# Side-chain replacements in a minibinder against a HAD-IIIA family hydrolase

The starting design was a 75-residue minibinder that sat with its second and fourth helices against a HAD-IIIA family hydrolase from Microcoleus.

Target sequence: MTTKVLLVDLDGTIRETASGKTFINEPTDQKAIEGVQEAIEHLSDKFTIIGVTNQGGVAAGHKSLASAIEEQRITLELFPRISEIFFCPNGGESCYQVSRGNEPIEFSAPLSGDGTKISCRKPGYGMLLLASRPLAEPKDCIMIGDRQEDKDAAEAYKIQFFWASVLKNPEEWRNVK

Starting design: MLREFLESLSDEEFLRFFRAFVAAYREVRANGGRLDKYSPELERYRRFFNPADFQDAYLEFRFVWFRRFPGEPLQ

Predicted starting complex, target first:
Amino acid sequence: MTTKVLLVDLDGTIRETASGKTFINEPTDQKAIEGVQEAIEHLSDKFTIIGVTNQGGVAAGHKSLASAIEEQRITLELFPRISEIFFCPNGGESCYQVSRGNEPIEFSAPLSGDGTKISCRKPGYGMLLLASRPLAEPKDCIMIGDRQEDKDAAEAYKIQFFWASVLKNPEEWRNVK
Amino acid sequence: MLREFLESLSDEEFLRFFRAFVAAYREVRANGGRLDKYSPELERYRRFFNPADFQDAYLEFRFVWFRRFPGEPLQ
Repeated sequence: MTTKVLLVDLDGTIRETASGKTFINEPTDQKAIEGVQEAIEHLSDKFTIIGVTNQGGVAAGHKSLASAIEEQRITLELFPRISEIFFCPNGGESCYQVSRGNEPIEFSAPLSGDGTKISCRKPGYGMLLLASRPLAEPKDCIMIGDRQEDKDAAEAYKIQFFWASVLKNPEEWRNVK
Repeated sequence: MLREFLESLSDEEFLRFFRAFVAAYREVRANGGRLDKYSPELERYRRFFNPADFQDAYLEFRFVWFRRFPGEPLQ
């Protein structure tokens, strides 16, 4: 049985602020978007689900790295069937993997076949590659997101993309394959 | 090579080896140097690692973890 991977964006796709503010800056100021927990539960029967998020607020000074790590740990509590979250806190030179059981692990941007760096920051596909390999080949991966940068990253990695609205409609997410 | 070696270990040996690798990997990221400087246990199995490719080695450990302990968080 071949492992299948769902790479899922976070902000505006599965989570939003609890306060109504535009951005999550305090780690606890988040809640699951209505209906999405059920969609994730269903999809987790078919896919290993891994979050991938740009967190440029760290480099911009709006939150600390420690705050961004805690933020992702709280998201993992909201979605027990998400395995890990990768986030890029900078211009794309590195990213961090967060899980429930380990301290975060830092990765450098991977190299393409010609030796050039593949940015971790979407629309670069570096995080998508690091999160899915060697678990699955691109043909066995999908991505769901709410922004053009998510679609562009998925296209660059040559994986199927779905808009986040699919997670709000049971007729749609039941048919994601 | 590395994947097959990792798959040959008992669960207890795999967990011990994985934890040693993760700790050493973090030290190398923070302070530079060689992975075996931070974990003498890993030196015994050095032939299964390429020191230049430590993050690829981590991804292999992660892959084997998911196969051995499906649904359990990395530890």

All structures and outcomes described here came from a computational model and remain unverified by measurement.

Binder helix 2 presented Tyr25, Arg26 and Arg29 to the target strand running from Ile105 to Ser108 and the loop before it. Helix 4 met the same strand through Gln55, Tyr58 and Leu59, while its Arg62, Phe63 and Phe66 faced a patch around target Glu84, Pro134 and Leu135. The binder's tail lay along the target loop at Arg100 to Asn102.

Each mutant was made from, and compared with, the best design so far, called the baseline.

## 1. R29M

Binder Arg29, in helix 2, lay against target Glu106, formed a salt bridge with it and hydrogen-bonded to Ser108. With methionine there, predicted affinity fell sharply, and the model found no reliable pose. Methionine is long but uncharged and donates no side-chain hydrogen bond, so the missing polar interactions probably accounted for the loss.

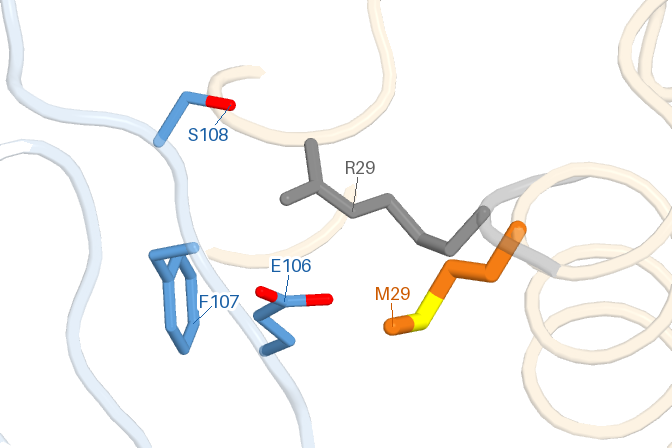
R29M laid onto the baseline's pose beside target Glu106, Phe107 and Ser108, with the old side chain gray, the new one orange and target residues blue. Here and below, any dashes link polar atoms that lie close in one sampled model; the description keeps to bonds found in a majority of the models.

## 2. Q55W + L59W

Gln55 and Leu59, a turn apart in binder helix 4, both rested on target Phe107, and Gln55 also hydrogen-bonded to the backbone of Ser108. The double mutant was a far poorer predicted binder, with no dependable placement on the target. The bulky indoles may have crowded Phe107, though neither replacement was tested alone.

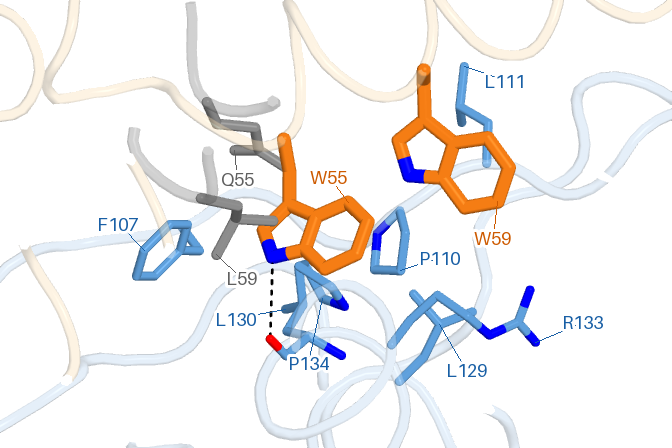
Q55W + L59W with target Phe107, Pro110, Leu111, Leu130 and Pro134.

## 3. F63A

The ring of binder Phe63, in helix 4, covered target Pro134 and Leu135. Trimming it to alanine was computed to be unfavorable. Ala63 still touched Pro134 but no longer reached Leu135. Elsewhere, binder Arg62 settled against target Ala131, and binder Tyr58 lost its packing with target Gln97. A methyl group likely buried too little of this nonpolar patch.

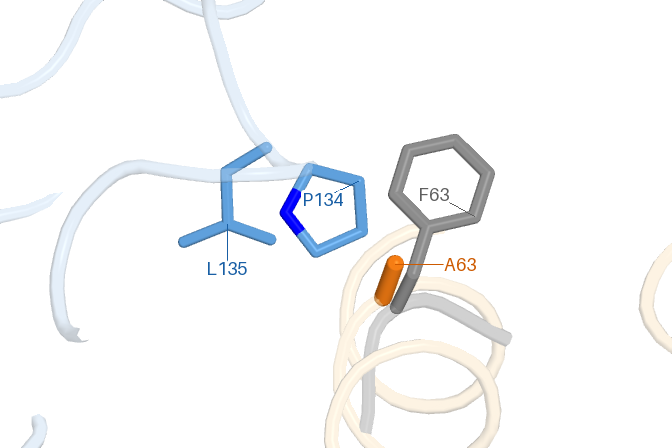
F63A next to target Pro134 and Leu135.

## 4. V22I

Binder Val22, in helix 2, only grazed target Ile105. Isoleucine was predicted to impair binding severely, and the complex could not be modelled with confidence. So faint a contact did not explain the result, although the extra carbon may have disturbed nearby packing.

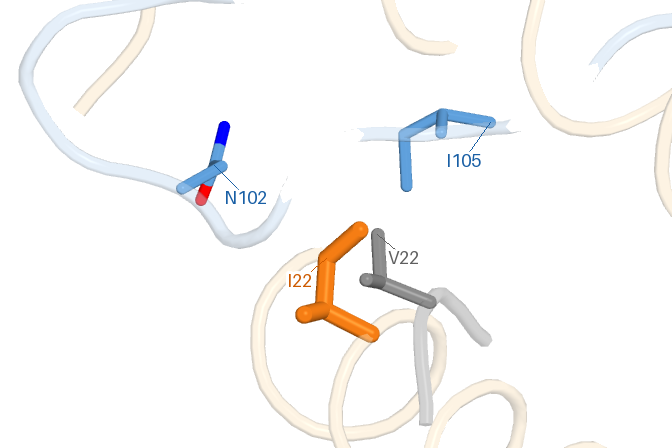
V22I near target Asn102 and Ile105.

## 5. R29S

This mutant put serine in place of binder Arg29, the partner of target Glu106 and Ser108. The calculation strongly disfavored it and gave no trustworthy pose. Serine can hydrogen-bond, but it is short and neutral and presumably could not replace the salt bridge.

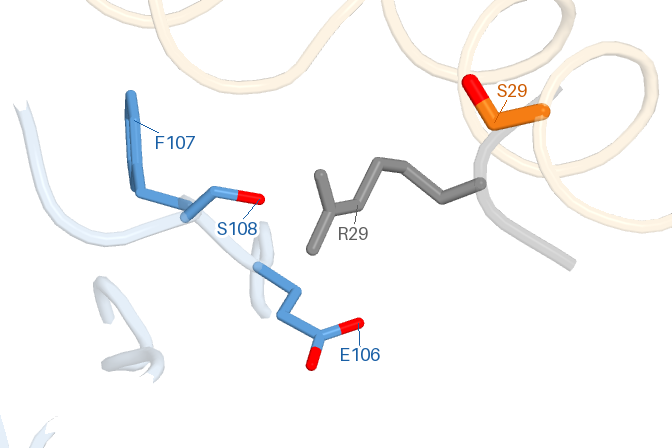
R29S superimposed on the baseline's pose, with target Glu106, Phe107 and Ser108.

## 6. R29E

Glutamate reversed the charge of binder Arg29, which paired with target Glu106. Predicted affinity fell steeply, and the binder's position became uncertain. Repulsion between the carboxylates was plausible, but neutral methionine and serine had also fared badly, so the likelier common cause was the loss of arginine's interactions.

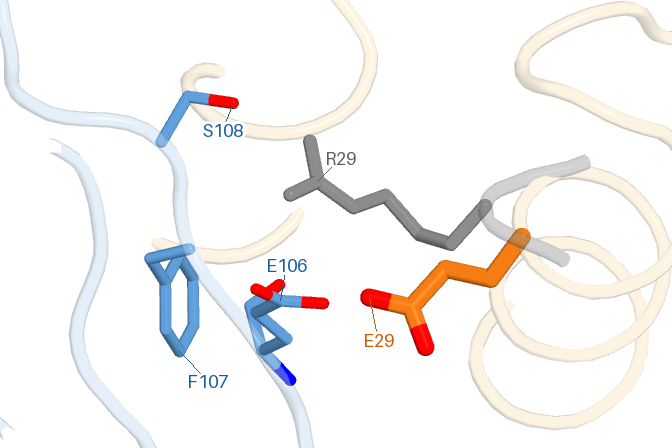
R29E with target Glu106, Phe107 and Ser108.

## 7. R26E + F66L

Binder Arg26, in helix 2, hydrogen-bonded to the backbone of target Glu103 and leaned on Glu103 and Ile105. Binder Phe66, in helix 4, lay over target Glu84 and Leu135. Together the replacements were computed to be highly unfavorable, leaving no credible pose. Glu26 may have put like charges together while removing a hydrogen-bond donor, and leucine offered less surface than a ring, but their effects could not be separated.

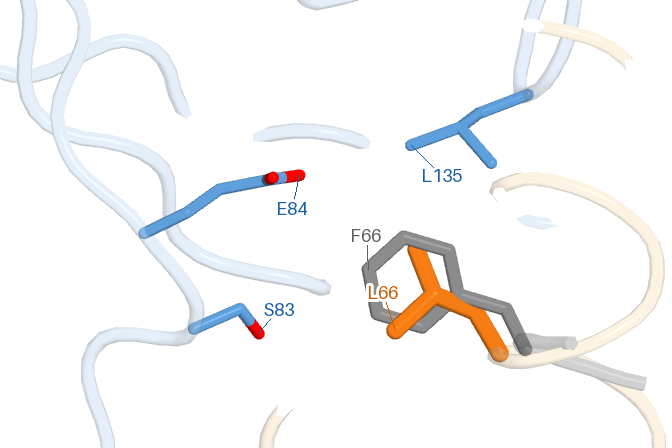
F66L with target Ser83, Glu84 and Leu135.

## 8. E60F

Binder Glu60, in helix 4, made only a glancing contact with target Pro134. The phenylalanine mutant was a much poorer predicted binder and had no well-defined pose. An aromatic ring can pack well against proline, but no such benefit appeared, and the original contact did not account for so large a loss.

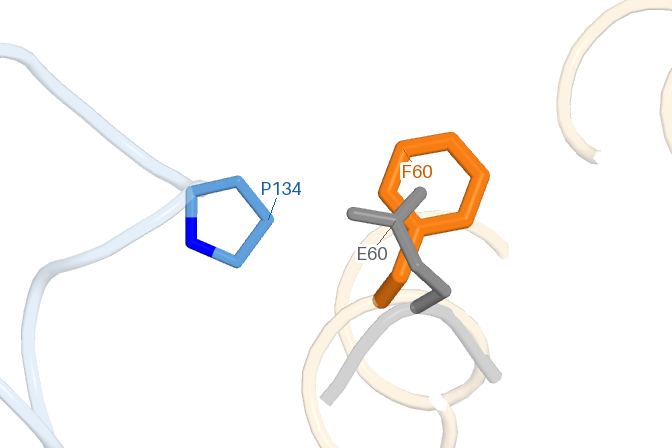
E60F beside target Pro134.

## 9. W65Y

Binder Trp65, in helix 4, had no consistent contact with the target. Tyrosine was predicted to improve binding, and this mutant became the baseline. Tyr65 also stayed clear of the target, and the only contact change was that binder Arg62 no longer packed against target Phe86. The contacts did not explain the gain; the smaller ring may have suited the binder's own fold.

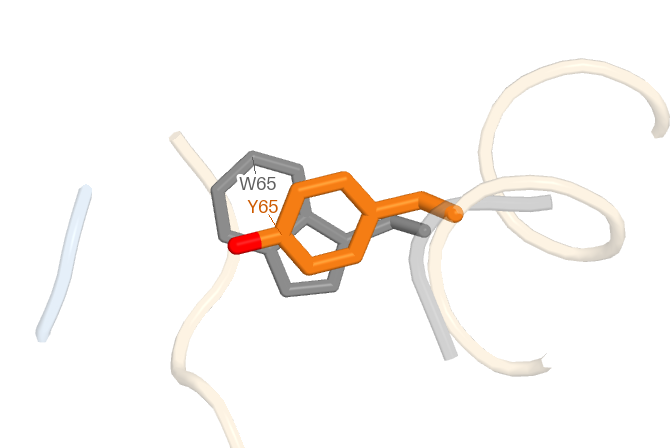
W65Y, with no target residue close enough to be drawn.

## 10. E60N + L74E

Binder Glu60 brushed target Pro134, while Leu74, in the binder's tail, rested against target Glu84 in the new baseline. The calculation heavily disfavored this pair and could not place the binder reliably. Glu74 would have brought a negative charge near Glu84, but the loss of Glu60 could equally have been responsible.

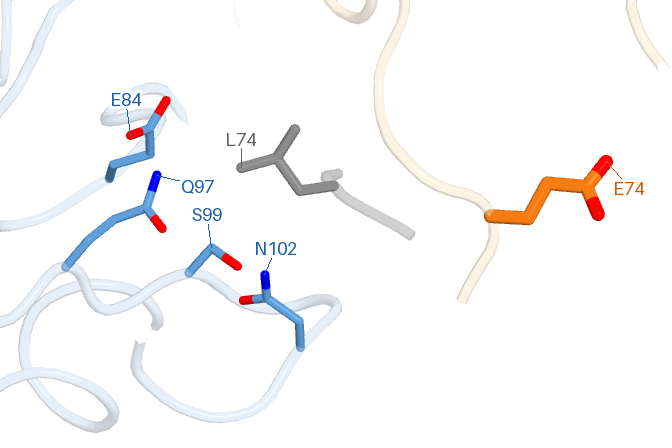
L74E laid onto the baseline's pose, with target Glu84, Gln97, Ser99 and Asn102.

## 11. E60K

Lysine replaced binder Glu60, at the fringe of target Pro134, turning an acid into a base. It was predicted to impair binding greatly, and no convincing pose emerged. Lysine is long and favors helices, which suggested that those properties alone could not stand in for glutamate.

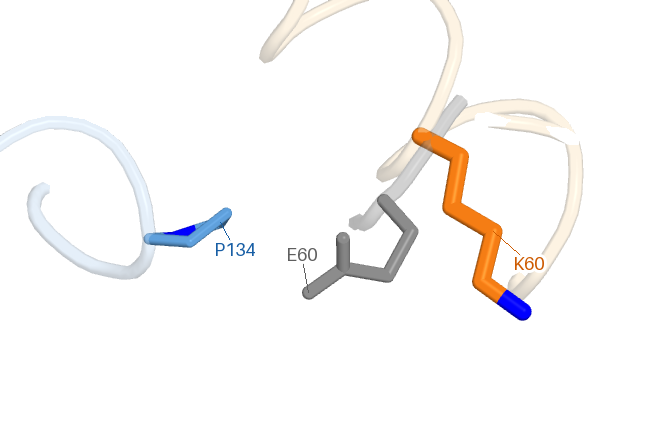
E60K near target Pro134.

## 12. E60V

Here binder Glu60, with its light touch on target Pro134, became the small, branched valine. Predicted affinity again fell a long way, without a dependable pose. Aromatic, basic and aliphatic side chains had now each fared badly on their own. The glutamate may have supported the binder's fold or charge balance, since its target contact offered no explanation.

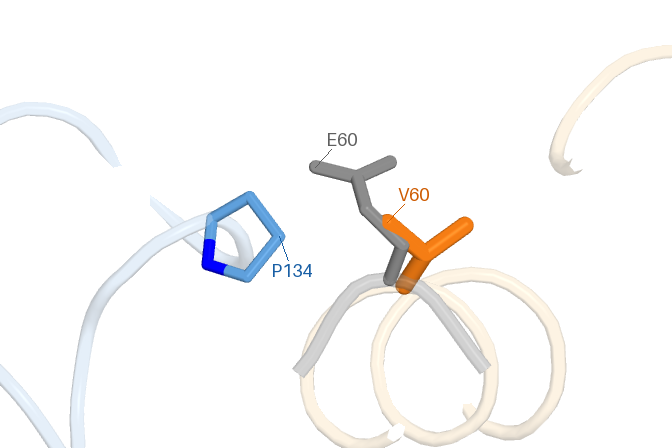
E60V with target Pro134.

## 13. A57Q + F66R

In binder helix 4, Ala57 had no lasting target contact, and Phe66 lay against target Glu84 and Leu135. This mutant was a better predicted binder, and both replacements entered the baseline.

Arg66 kept the packing with Glu84 and Leu135 and added a salt bridge to Glu84. Gln57 remained off the target, while binder Arg29 gained contact with target Phe107. Arginine plausibly suited this mixed patch, offering a hydrocarbon stem to the leucine and a positive tip to the glutamate. Neither replacement was isolated, however, so Gln57 may have contributed.

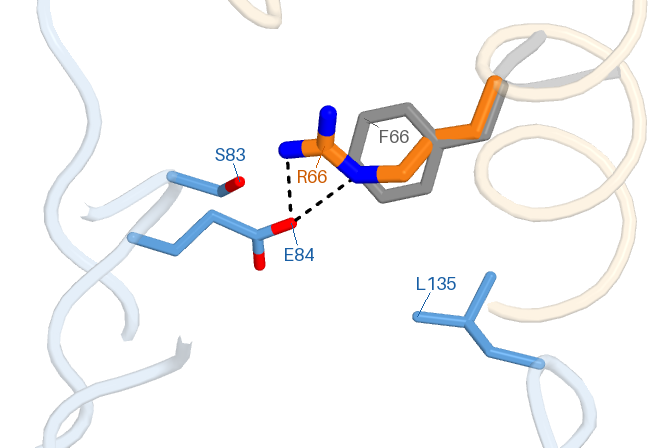
F66R with target Ser83, Glu84 and Leu135.

## 14. L59Y + F63R

Binder Leu59 rested on target Phe107, and binder Phe63 on target Pro134 and Leu135. The combination was computed to be very unfavorable, and the model settled on no clear pose. Tyrosine may have been too large beside Phe107, or arginine's charge unwelcome on the nonpolar patch. Both readings fitted the earlier mutants at these positions, but neither was established.

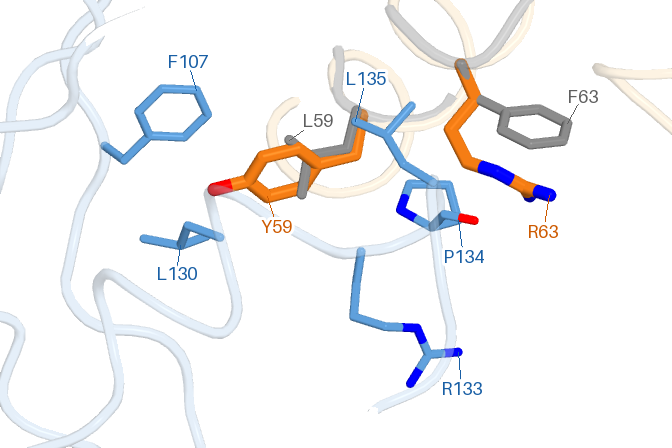
L59Y + F63R superimposed on the baseline's pose, with target Phe107, Leu130, Arg133, Pro134 and Leu135.

## 15. R29K + R62M

Binder Arg29 packed against target Glu106 and Phe107, formed a salt bridge to Glu106 and hydrogen-bonded to Ser108. Binder Arg62, in helix 4, paired with target Glu84, hydrogen-bonded to the backbone of Ala131 and touched Leu135. The mutant was a far poorer predicted binder.

Lys29 retained only the bond to Ser108, despite its positive charge. Met62 gave up arginine's contacts and lay against target Gln97 and Pro134 instead. Binder Leu59 gained contact with Pro134, but Phe63 lost Leu135 and Arg66 lost its packing against Glu84. Losing the salt bridges at positions 29 and 62 probably drove the decline, in unknown proportions.

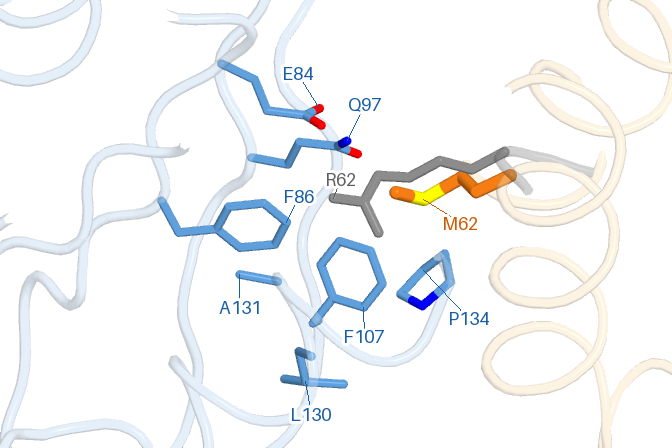
R62M among target Glu84, Phe86, Gln97, Phe107, Ala131 and Pro134.

## 16. Y25L

Binder Tyr25, in helix 2, lay on target Ile105 and hydrogen-bonded to the backbone of Glu106. Leucine was strongly disfavored by the calculation, which yielded no reliable complex. It kept the hydrophobic character but lacked the ring and hydroxyl that likely held this helix against the strand.

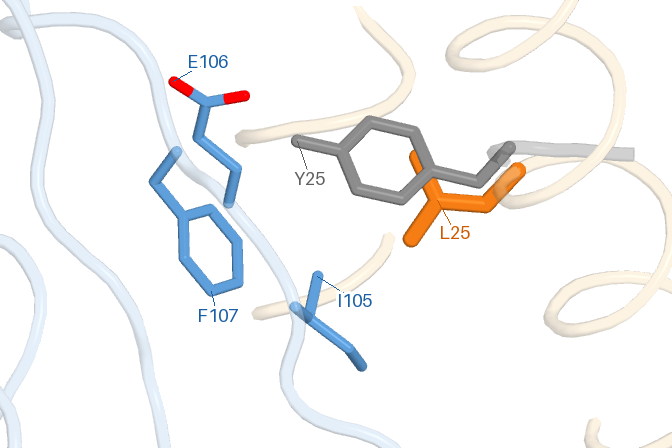
Y25L with target Ile105, Glu106 and Phe107.

## 17. F17L

Binder Phe17, in helix 2, made no persistent contact with the target. With leucine, predicted affinity rose, and the replacement was kept. Leu17 did not engage the target either, so the benefit was presumably indirect, perhaps through packing within the binder.

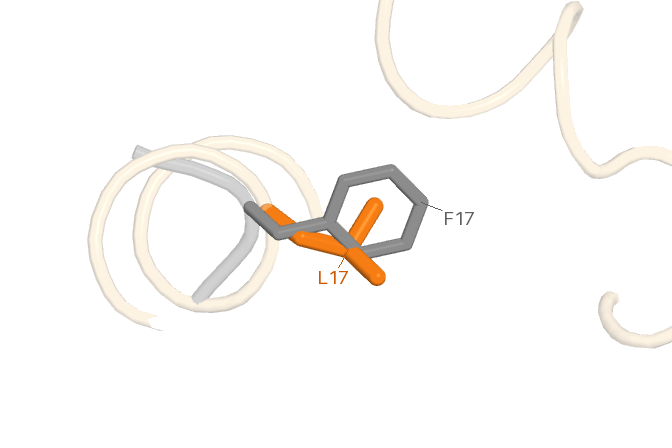
F17L, with no target residue near enough to be shown.

## The final design and what the target wants

The best design carried F17L + A57Q + W65Y + F66R. It was a far better predicted binder than the start, with a confidently modelled interface.

Final design: MLREFLESLSDEEFLRLFRAFVAAYREVRANGGRLDKYSPELERYRRFFNPADFQDQYLEFRFVYRRRFPGEPLQ

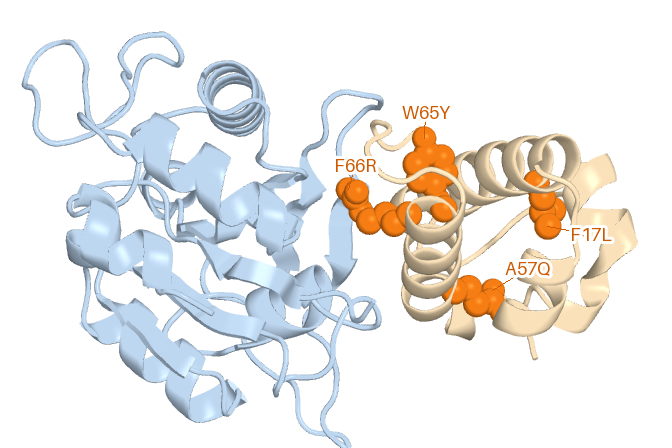
The whole final complex, with the target pale blue, the binder pale orange and the side chains that differ from the start as orange spheres.

Along the target strand, the predictions favored binder Tyr25 against Ile105 and the Glu106 backbone, and Arg29 reaching Glu106 and Ser108. Binder Arg26 bonded to target Asn102 and the Glu103 backbone, while Gln55, Tyr58 and Leu59 surrounded target Phe107. Tyr58 was never varied, and Arg26, Gln55 and Leu59 were changed only in double mutants, so their individual requirements were less certain.

On the neighboring patch, the favored design placed arginines at binder positions 62 and 66 to pair with target Glu84, and a large nonpolar side chain, Phe63, over Pro134 and Leu135. Binder Leu74 also lay against Glu84.

The calculation disfavored giving up Arg29, shrinking Tyr25 or Phe63, and mutants that added bulk around target Phe107 or acids near the target's glutamates. It also favored keeping Val22 and Glu60, slight as their contacts were. Away from the interface, the smaller Leu17 and Tyr65 each improved predicted binding, which suggested that the binder's own packing mattered as well.